Mutations in a minibinder against the glycine cleavage system transcriptional activator

The target is the bacterial glycine cleavage system transcriptional activator.

Target sequence: MPLPLFLLTKLRAFESVARHGSFKRAAEELHVTQSALSHHVRHLEAELGMPLVLRSHRRIELTAEGRQLCADCAQGFQGLEAAIDRLRRAARPDTLTLSVAPYFSARWLTPRLGRLWARHPRLHLQLHHAYQPADFLRDPVDAGIGWGDGRWPGVEARLVVPGTLTPVCSPAFLATLPRKIKPRDLRGRRLFHEFDAAHWSAWFATTGVDAGPLDTTRIDDSHALRRTALDGHGFALFFTALVREDLDAGLLVAPFAHTVDPGSAYYLVRPEDRAPSAALQSFTQWLMDEVASAPFA

Starting binder sequence: SLFDELEAEGKRRFQRALDEYGGDPEALRAAFPRVRDEYDAYVEDALDAAGVTDPEEREDYRQFVRMFITEAKFFFDLVRAAN

Predicted structure:
Amino acid sequence: MPLPLFLLTKLRAFESVARHGSFKRAAEELHVTQSALSHHVRHLEAELGMPLVLRSHRRIELTAEGRQLCADCAQGFQGLEAAIDRLRRAARPDTLTLSVAPYFSARWLTPRLGRLWARHPRLHLQLHHAYQPADFLRDPVDAGIGWGDGRWPGVEARLVVPGTLTPVCSPAFLATLPRKIKPRDLRGRRLFHEFDAAHWSAWFATTGVDAGPLDTTRIDDSHALRRTALDGHGFALFFTALVREDLDAGLLVAPFAHTVDPGSAYYLVRPEDRAPSAALQSFTQWLMDEVASAPFA
Amino acid sequence: SLFDELEAEGKRRFQRALDEYGGDPEALRAAFPRVRDEYDAYVEDALDAAGVTDPEEREDYRQFVRMFITEAKFFFDLVRAAN
């Protein structure tokens, strides 16, 4: 059922006023007079047969209906903007915009971009870094690479790098411990993790050692967690697939073969309700070839 | 009111173009500036007929309808690009 013409103008006027709490600021944003804007809001209220805006205590307040409508309009307009952006990007078939987890981007993707461009020299890549998974209804991105369990509604997900974790520390910290270190030597020590303390408990379970009470510290950024291990503060549970360079360089050590599967990994994700562009198809094939050529998964 | 009259006429004019040309991207592209210019002329005539002579008051009406024209442009572009 199509929206009536000009209803969107009145909704946009209302949403701007509600978001700013000010007719003046909303009029400046929309490049109209306050009088013109006020008429649009009044016309919306008349059309709906209910008030949305109340004047109270020298400021604008919203009715309950106004608060709900403001939230719904904000989401709707963001979705329309993202759709228009995708159509404009389709006019540039060599352009690909990705939402990428920052640690994966810095440690895995960026070092490989030279090979991407050798194979696809006209591919124009735009990287937007985010900790949160891409929201394809709201974000103007074509695909994402991010951390998760691979089960998102409305999304096709393909495994890129497994999320298995192992304890790592600096060589200097390891040197302060018994020479033949065993999993039991970590009992009662300060332990670091990014996601969930339960991952340390699960790691100990793989060793057969009863961990007892755990002294864990959560550091919710992979770069900061890596630095914690590098600086010798203790053991961090860290990605087996993304620590190889540090191990080879001798910057970190992984003294145990035991690993834990956190139930999450890095996935390439795209909206399942759209066919991928030629640029996304080319990138995806290159990515899978790079993953297949890596013997260190 | 005059605000109501201007909105209703704009709706009629732009909706007619969408109904007639909505499946033809080239026709829709050509129709928008024509319908816009005709509606602008209608607005000026309506202001004259209503005796609105104050420049500041006339600008309020123009900015009121400009938001409608902006929505019409955006919606025409969306419909055209979807074809």

Every structure and outcome here reflects a computed prediction of the interface, and none is a laboratory measurement.

Round 1. The starting binder, the first working design, receives Phe64Leu/Phe74Tyr in helix 3. Phe64 lies against the target's His39, His40 and His43, and Phe74 against its Ile84. With both mutations, the binder is predicted to bind about as before. Leu64 loses His43 but keeps the other histidines, and Tyr74 still meets Ile84, which suggests that both are adequate substitutes. The working design is unchanged.

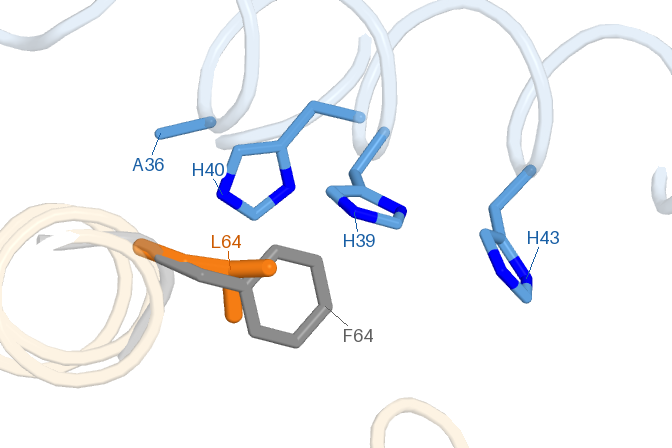
Phe64Leu, with the old side chain gray, the new one orange, and target Ala36, His39, His40 and His43 blue. Only one of the repeated predictions is pictured each time, with dashes for its possible hydrogen bonds; the text follows the consensus of the predictions, so the two can differ.

Round 2. Phe3Trp enlarges a ring in the binder's helix 1 that rests on target His39. The predicted result is far better. Trp3 keeps that contact and adds a hydrogen bond to the same histidine. The likely advantage is that indole offers both a broad face and an NH donor, which phenylalanine lacks. This variant becomes the working design.

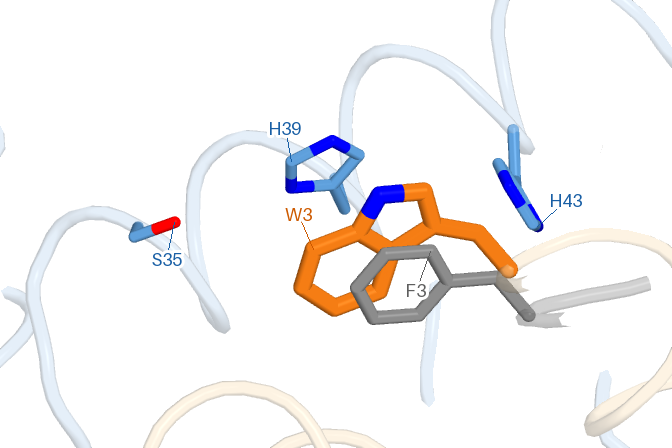
Phe3Trp beside target Ser35, His39 and His43.

Round 3. Glu7Asp shortens a helix 1 side chain that forms a salt bridge with target Lys10 and a hydrogen bond with target His43, close to the like charge of target Glu47. After this mutation, the predicted affinity is far lower. No reliable bound arrangement emerges. Since the charge is conserved, reach probably matters: aspartate may be too short to serve both partners. Glu7 stays.

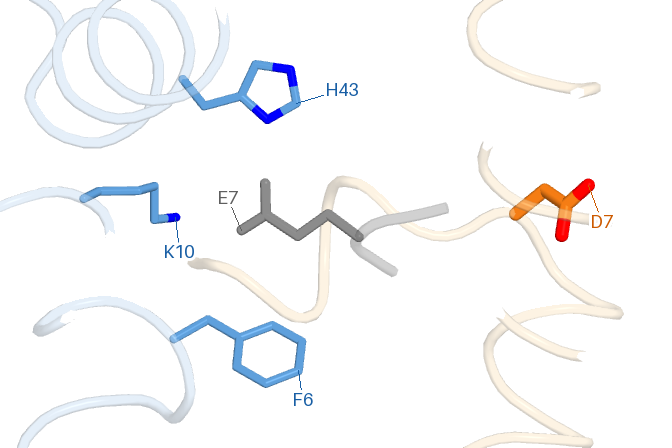
Glu7Asp, laid onto the earlier design's pose, with target Phe6, Lys10 and His43.

Round 4. Arg29Lys/Phe64Ala alters a helix 2 arginine with no lasting target contact and the ring that covers the target's Ala36, His39, His40 and His43. The binder is now expected to bind less readily. Lys29 also stays unengaged, Ala64 retains only His40, and the binder's Trp3 loses its hydrogen bond. Lost bulk at position 64 is the likelier cause, though it is not tested alone. Neither mutation is kept.

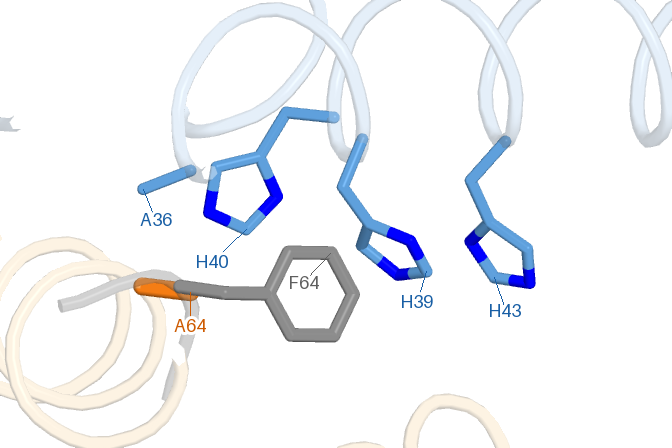
Phe64Ala with target Ala36, His39, His40 and His43.

Round 5. Ala72Val puts a branched side chain in helix 3 where alanine only grazes target Phe6. The variant is computed to be worse. Val72 makes fuller contact with Phe6, but the binder's Glu71 loses its hydrogen bond to that residue's backbone, and its Phe75 leaves target Leu5 and Leu8. The added bulk seems to disturb more valuable contacts nearby, and Ala72 remains.

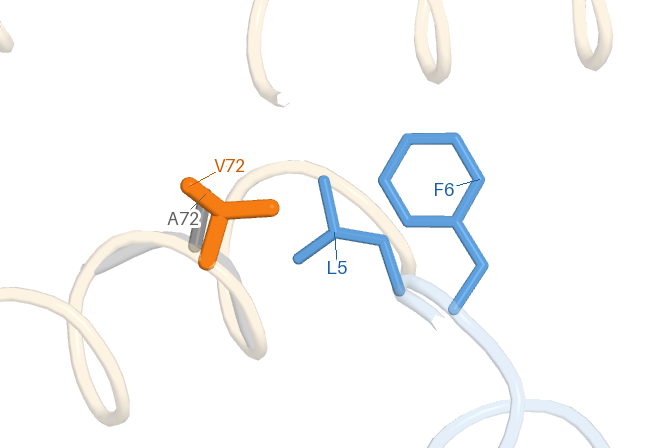
Ala72Val next to target Leu5 and Phe6.

Round 6. Lys11Glu reverses the charge of a helix 1 residue lying along the target's Leu5 and Phe6. After the change, the modelled affinity is much lower. Glu11 touches only Phe6, the binder's Glu71 loses its hold on that residue, and its Met67 loses a backbone hydrogen bond to target Thr9. Lysine's long hydrocarbon stem plausibly suits this nonpolar patch better than a carboxylate does. Lys11 is retained.

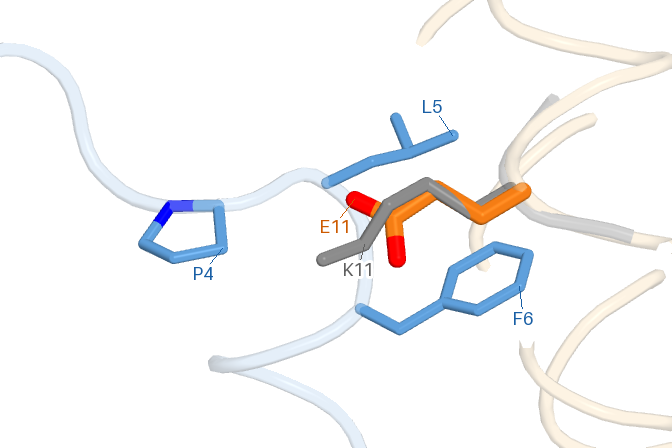
Lys11Glu near target Pro4, Leu5 and Phe6.

Round 7. Trp3Tyr exchanges the indole that touches and hydrogen-bonds to target His39 for a phenol. The binder is predicted to engage the target less readily. Tyr3 still rests on the histidine but forms no hydrogen bond with it. A polar aromatic ring is apparently not enough, perhaps because the donor must sit where tryptophan places it. The working design keeps Trp3.

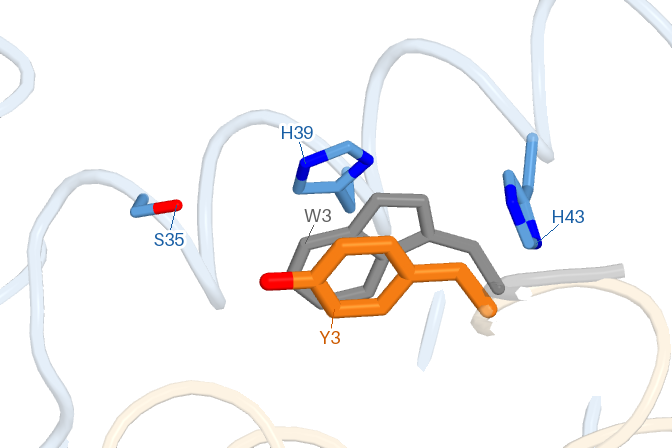
Trp3Tyr beside target Ser35, His39 and His43.

Round 8. Gln63Met/Phe64Asn changes neighbours in helix 3. Gln63 touches target Val32 and hydrogen-bonds to the backbone of target Thr33, while Phe64 covers the target's histidine cluster. The prediction is far worse. Met63 touches Val32 and Thr33 without the hydrogen bond, and Asn64 bonds to His40 but gives up His39 and His43. Either loss could account for the decline, and the pair is dropped.

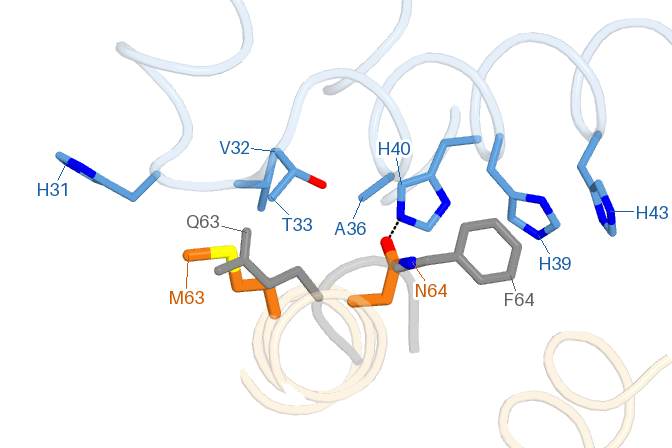
Gln63Met/Phe64Asn with target Val32, Thr33, Ala36, His39, His40 and His43.

Round 9. Gly10Val adds a side chain where the binder's helix 1 just brushes target Phe6. With valine there, the expected affinity is lower. Both Val10 and the binder's Ala72 now press on Phe6, while its Phe75 loses target Leu8. Glycine may leave room that the target's ring needs in order to seat well. Gly10 stays.

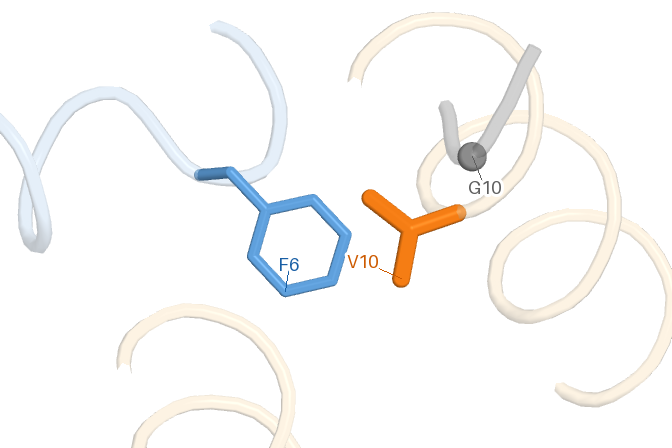
Gly10Val facing target Phe6.

Round 10. Phe68Ala/Phe75Pro replaces two rings in helix 3. Phe68 contacts the target's Phe6, Thr9 and His40, and Phe75 its Leu5 and Leu8. The computed verdict is far worse. Ala68 reaches only Phe6, and Pro75 makes no stable contact. Lost nonpolar surface and proline's tendency to break helices may both contribute, but the two mutations cannot be separated here. The working design stands.

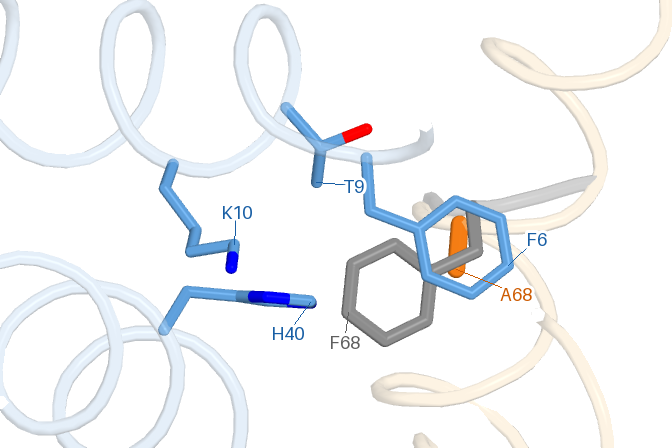
Phe68Ala with target Phe6, Thr9, Lys10 and His40.

Round 11. Phe68Met/Glu71Met changes the same Phe68 along with Glu71, one helical turn away. Glu71 lies against the target's Phe6 and Leu8 and hydrogen-bonds to its Phe6 backbone and to both backbone and side chain of its Thr9. After these mutations, the predicted affinity falls sharply. The binder can no longer be placed with confidence. Methionine cannot reproduce the carboxylate's hydrogen bonds, a plausible cause, although Met68 may share the blame. Both are set aside.

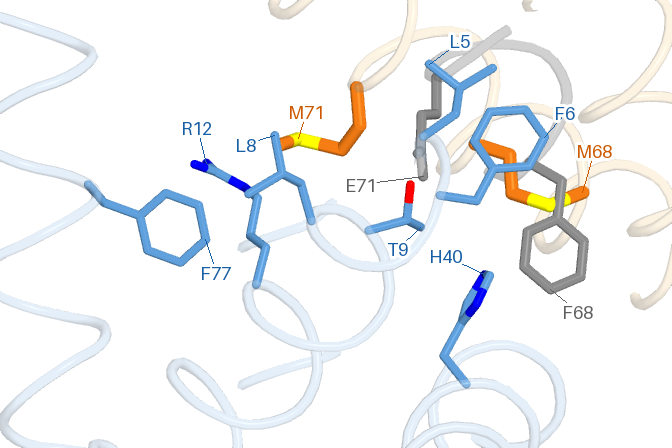
Phe68Met/Glu71Met among target Leu5, Phe6, Leu8, Thr9 and His40.

Round 12. Gln63Ser shortens the residue that leans on target Val32 and bonds to the backbone of target Thr33. The binder is now predicted to bind more readily. Ser63 preserves the hydrogen bond and nestles against Thr33 in place of Val32. A short hydroxyl side chain may make this bond with less flexibility to surrender. Ser63 joins Trp3 in the working design.

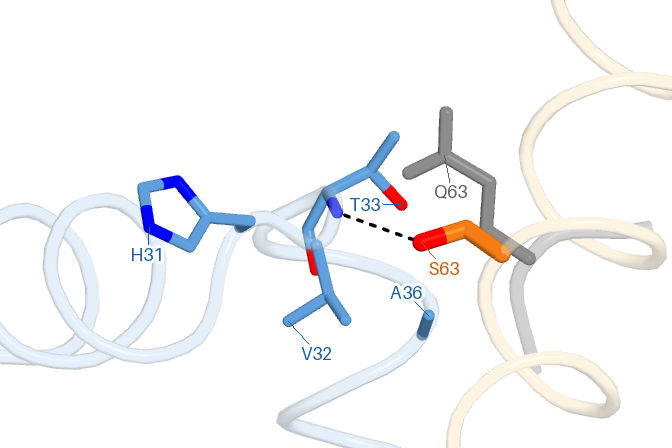
Gln63Ser near target His31, Val32, Thr33 and Ala36.

Round 13. Glu7Ile/Asp60Ser removes two binder carboxylates. Glu7 pairs with the target's Lys10 and His43, and Asp60, in helix 3, hydrogen-bonds to its Thr33 and touches its Ser35. The modelled outcome is far worse. There is no dependable complex from which to read new contacts. Losing Glu7 could be sufficient, given round 3, so the part played by Ser60 is unknown. Neither is adopted.

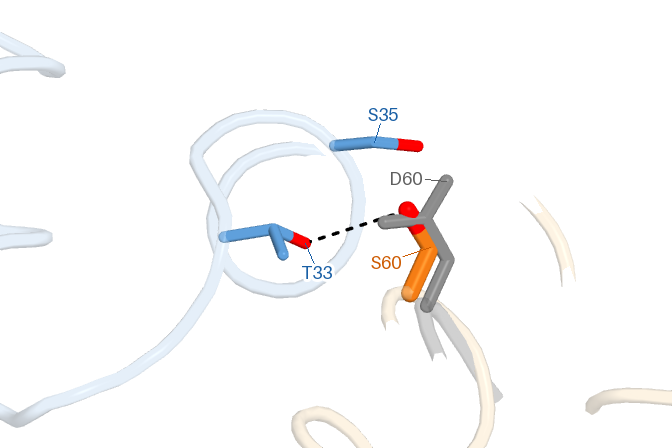
Asp60Ser beside target Thr33 and Ser35.

Round 14. Gly10Gln places a long polar side chain at the glycine that skims target Phe6. Afterwards, the computed affinity is lower. Gln10 contacts Phe6 and the binder shifts: its Phe68 trades target Thr9 and His40 for Leu5, and its Met67 loses the backbone bond to Thr9. As with valine, crowding is the likely explanation. Gly10 is kept.

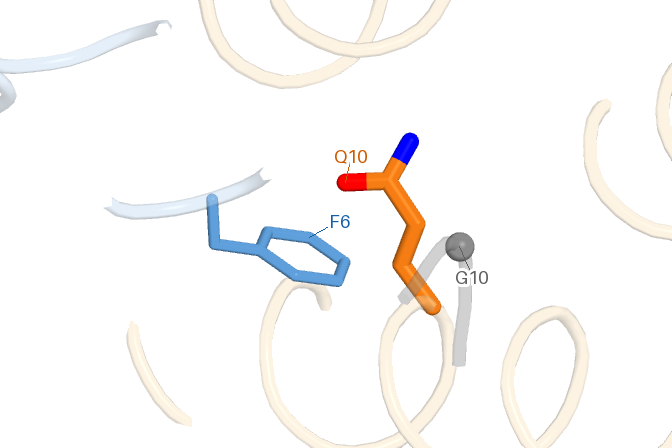
Gly10Gln facing target Phe6.

Round 15. Phe68Asn/Phe75Trp puts a small amide in place of the ring on target Phe6, Thr9 and His40, and enlarges the ring on target Leu5 and Leu8. The binder is expected to bind more readily. Asn68 keeps only Phe6, whereas Trp75 holds both leucines and extends over the target's Met1, Pro2 and Leu3. The binder's Glu71 also gains a bond to the Leu8 backbone. The wider nonpolar contact probably outweighs the loss at position 68, though neither mutation is isolated. Both enter the working design.

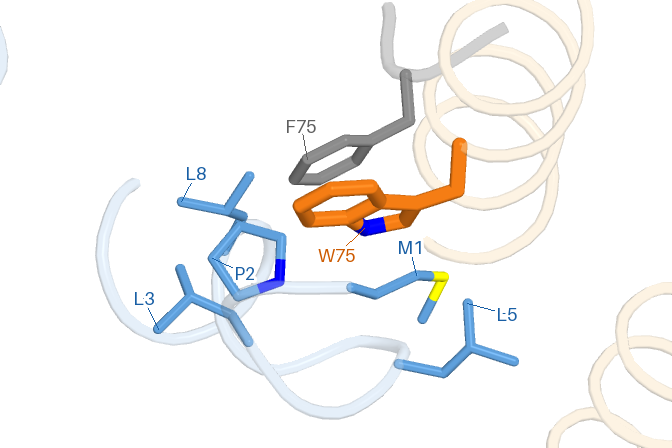
Phe75Trp with target Met1, Pro2, Leu3, Leu5 and Leu8.

Round 16. Glu7Trp/Ala72Val replaces the glutamate that engages target Phe6, Lys10 and His43 and the alanine lightly touching target Leu5 and Phe6. The prediction comes out far worse. Trp7 lies against Phe6 and His43 without the salt bridge or hydrogen bond. Val72 meets Phe6, and the binder's Trp75 loses Leu5. Earlier rounds suggest that both the missing polar bonds and the crowding contribute. Neither mutation is carried forward.

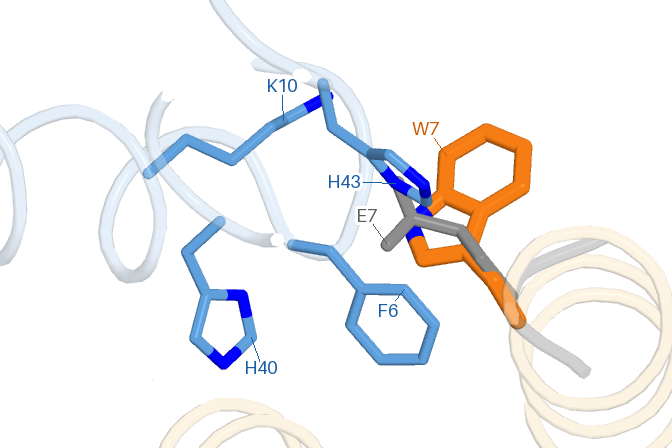
Glu7Trp among target Phe6, Lys10, His40 and His43.

The best design overall is that of round 15, carrying Phe3Trp/Gln63Ser/Phe68Asn/Phe75Trp. It is predicted to bind far better than the starting binder, and its interface is modelled with confidence.

Final binder sequence: SLWDELEAEGKRRFQRALDEYGGDPEALRAAFPRVRDEYDAYVEDALDAAGVTDPEEREDYRSFVRMNITEAKFWFDLVRAAN

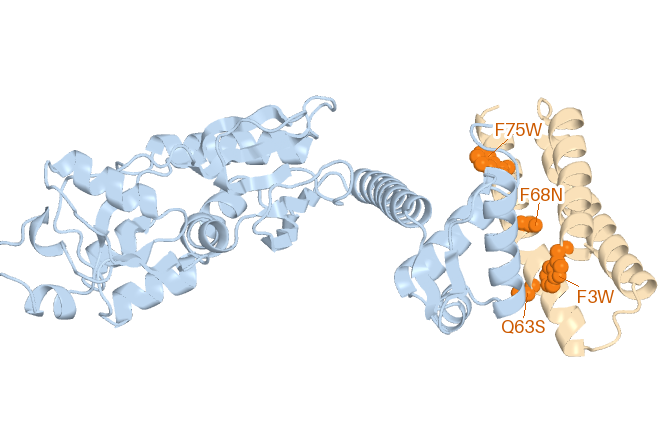
The whole final complex, with the target pale blue, the binder pale orange, and side chains that differ from the start as orange spheres.

The predictions favor a binder that meets this target with helices 1 and 3, combining broad nonpolar contacts with well-placed polar groups. At the target's histidine cluster they prefer tryptophan at binder position 3, hydrogen-bonded to His39, and a bulky hydrophobic residue at 64, where leucine appears tolerable in place of phenylalanine. Binder position 7 calls for glutamate, long enough to reach target Lys10 and His43. At target Thr33, serine is preferred to glutamine at binder position 63, with Asp60 supplying a further hydrogen bond.

Along the target's N-terminal stretch, the favored binder lays Lys11 against Leu5 and Phe6, sets Met67 against Thr9, and uses Glu71 to bond to the backbone. Its Trp75, tested only together with Asn68, spreads over the nonpolar residues from Met1 to Leu8.

The predictions argue against shortening or neutralizing the binder's Glu7, reversing the charge of Lys11, and adding bulk at Gly10 or Ala72, where closer contact with target Phe6 comes at the expense of neighbouring interactions. On the weaker evidence of paired mutations, they also disfavor a small or polar residue at 64, loss of the carboxylate at 71, and proline at 75.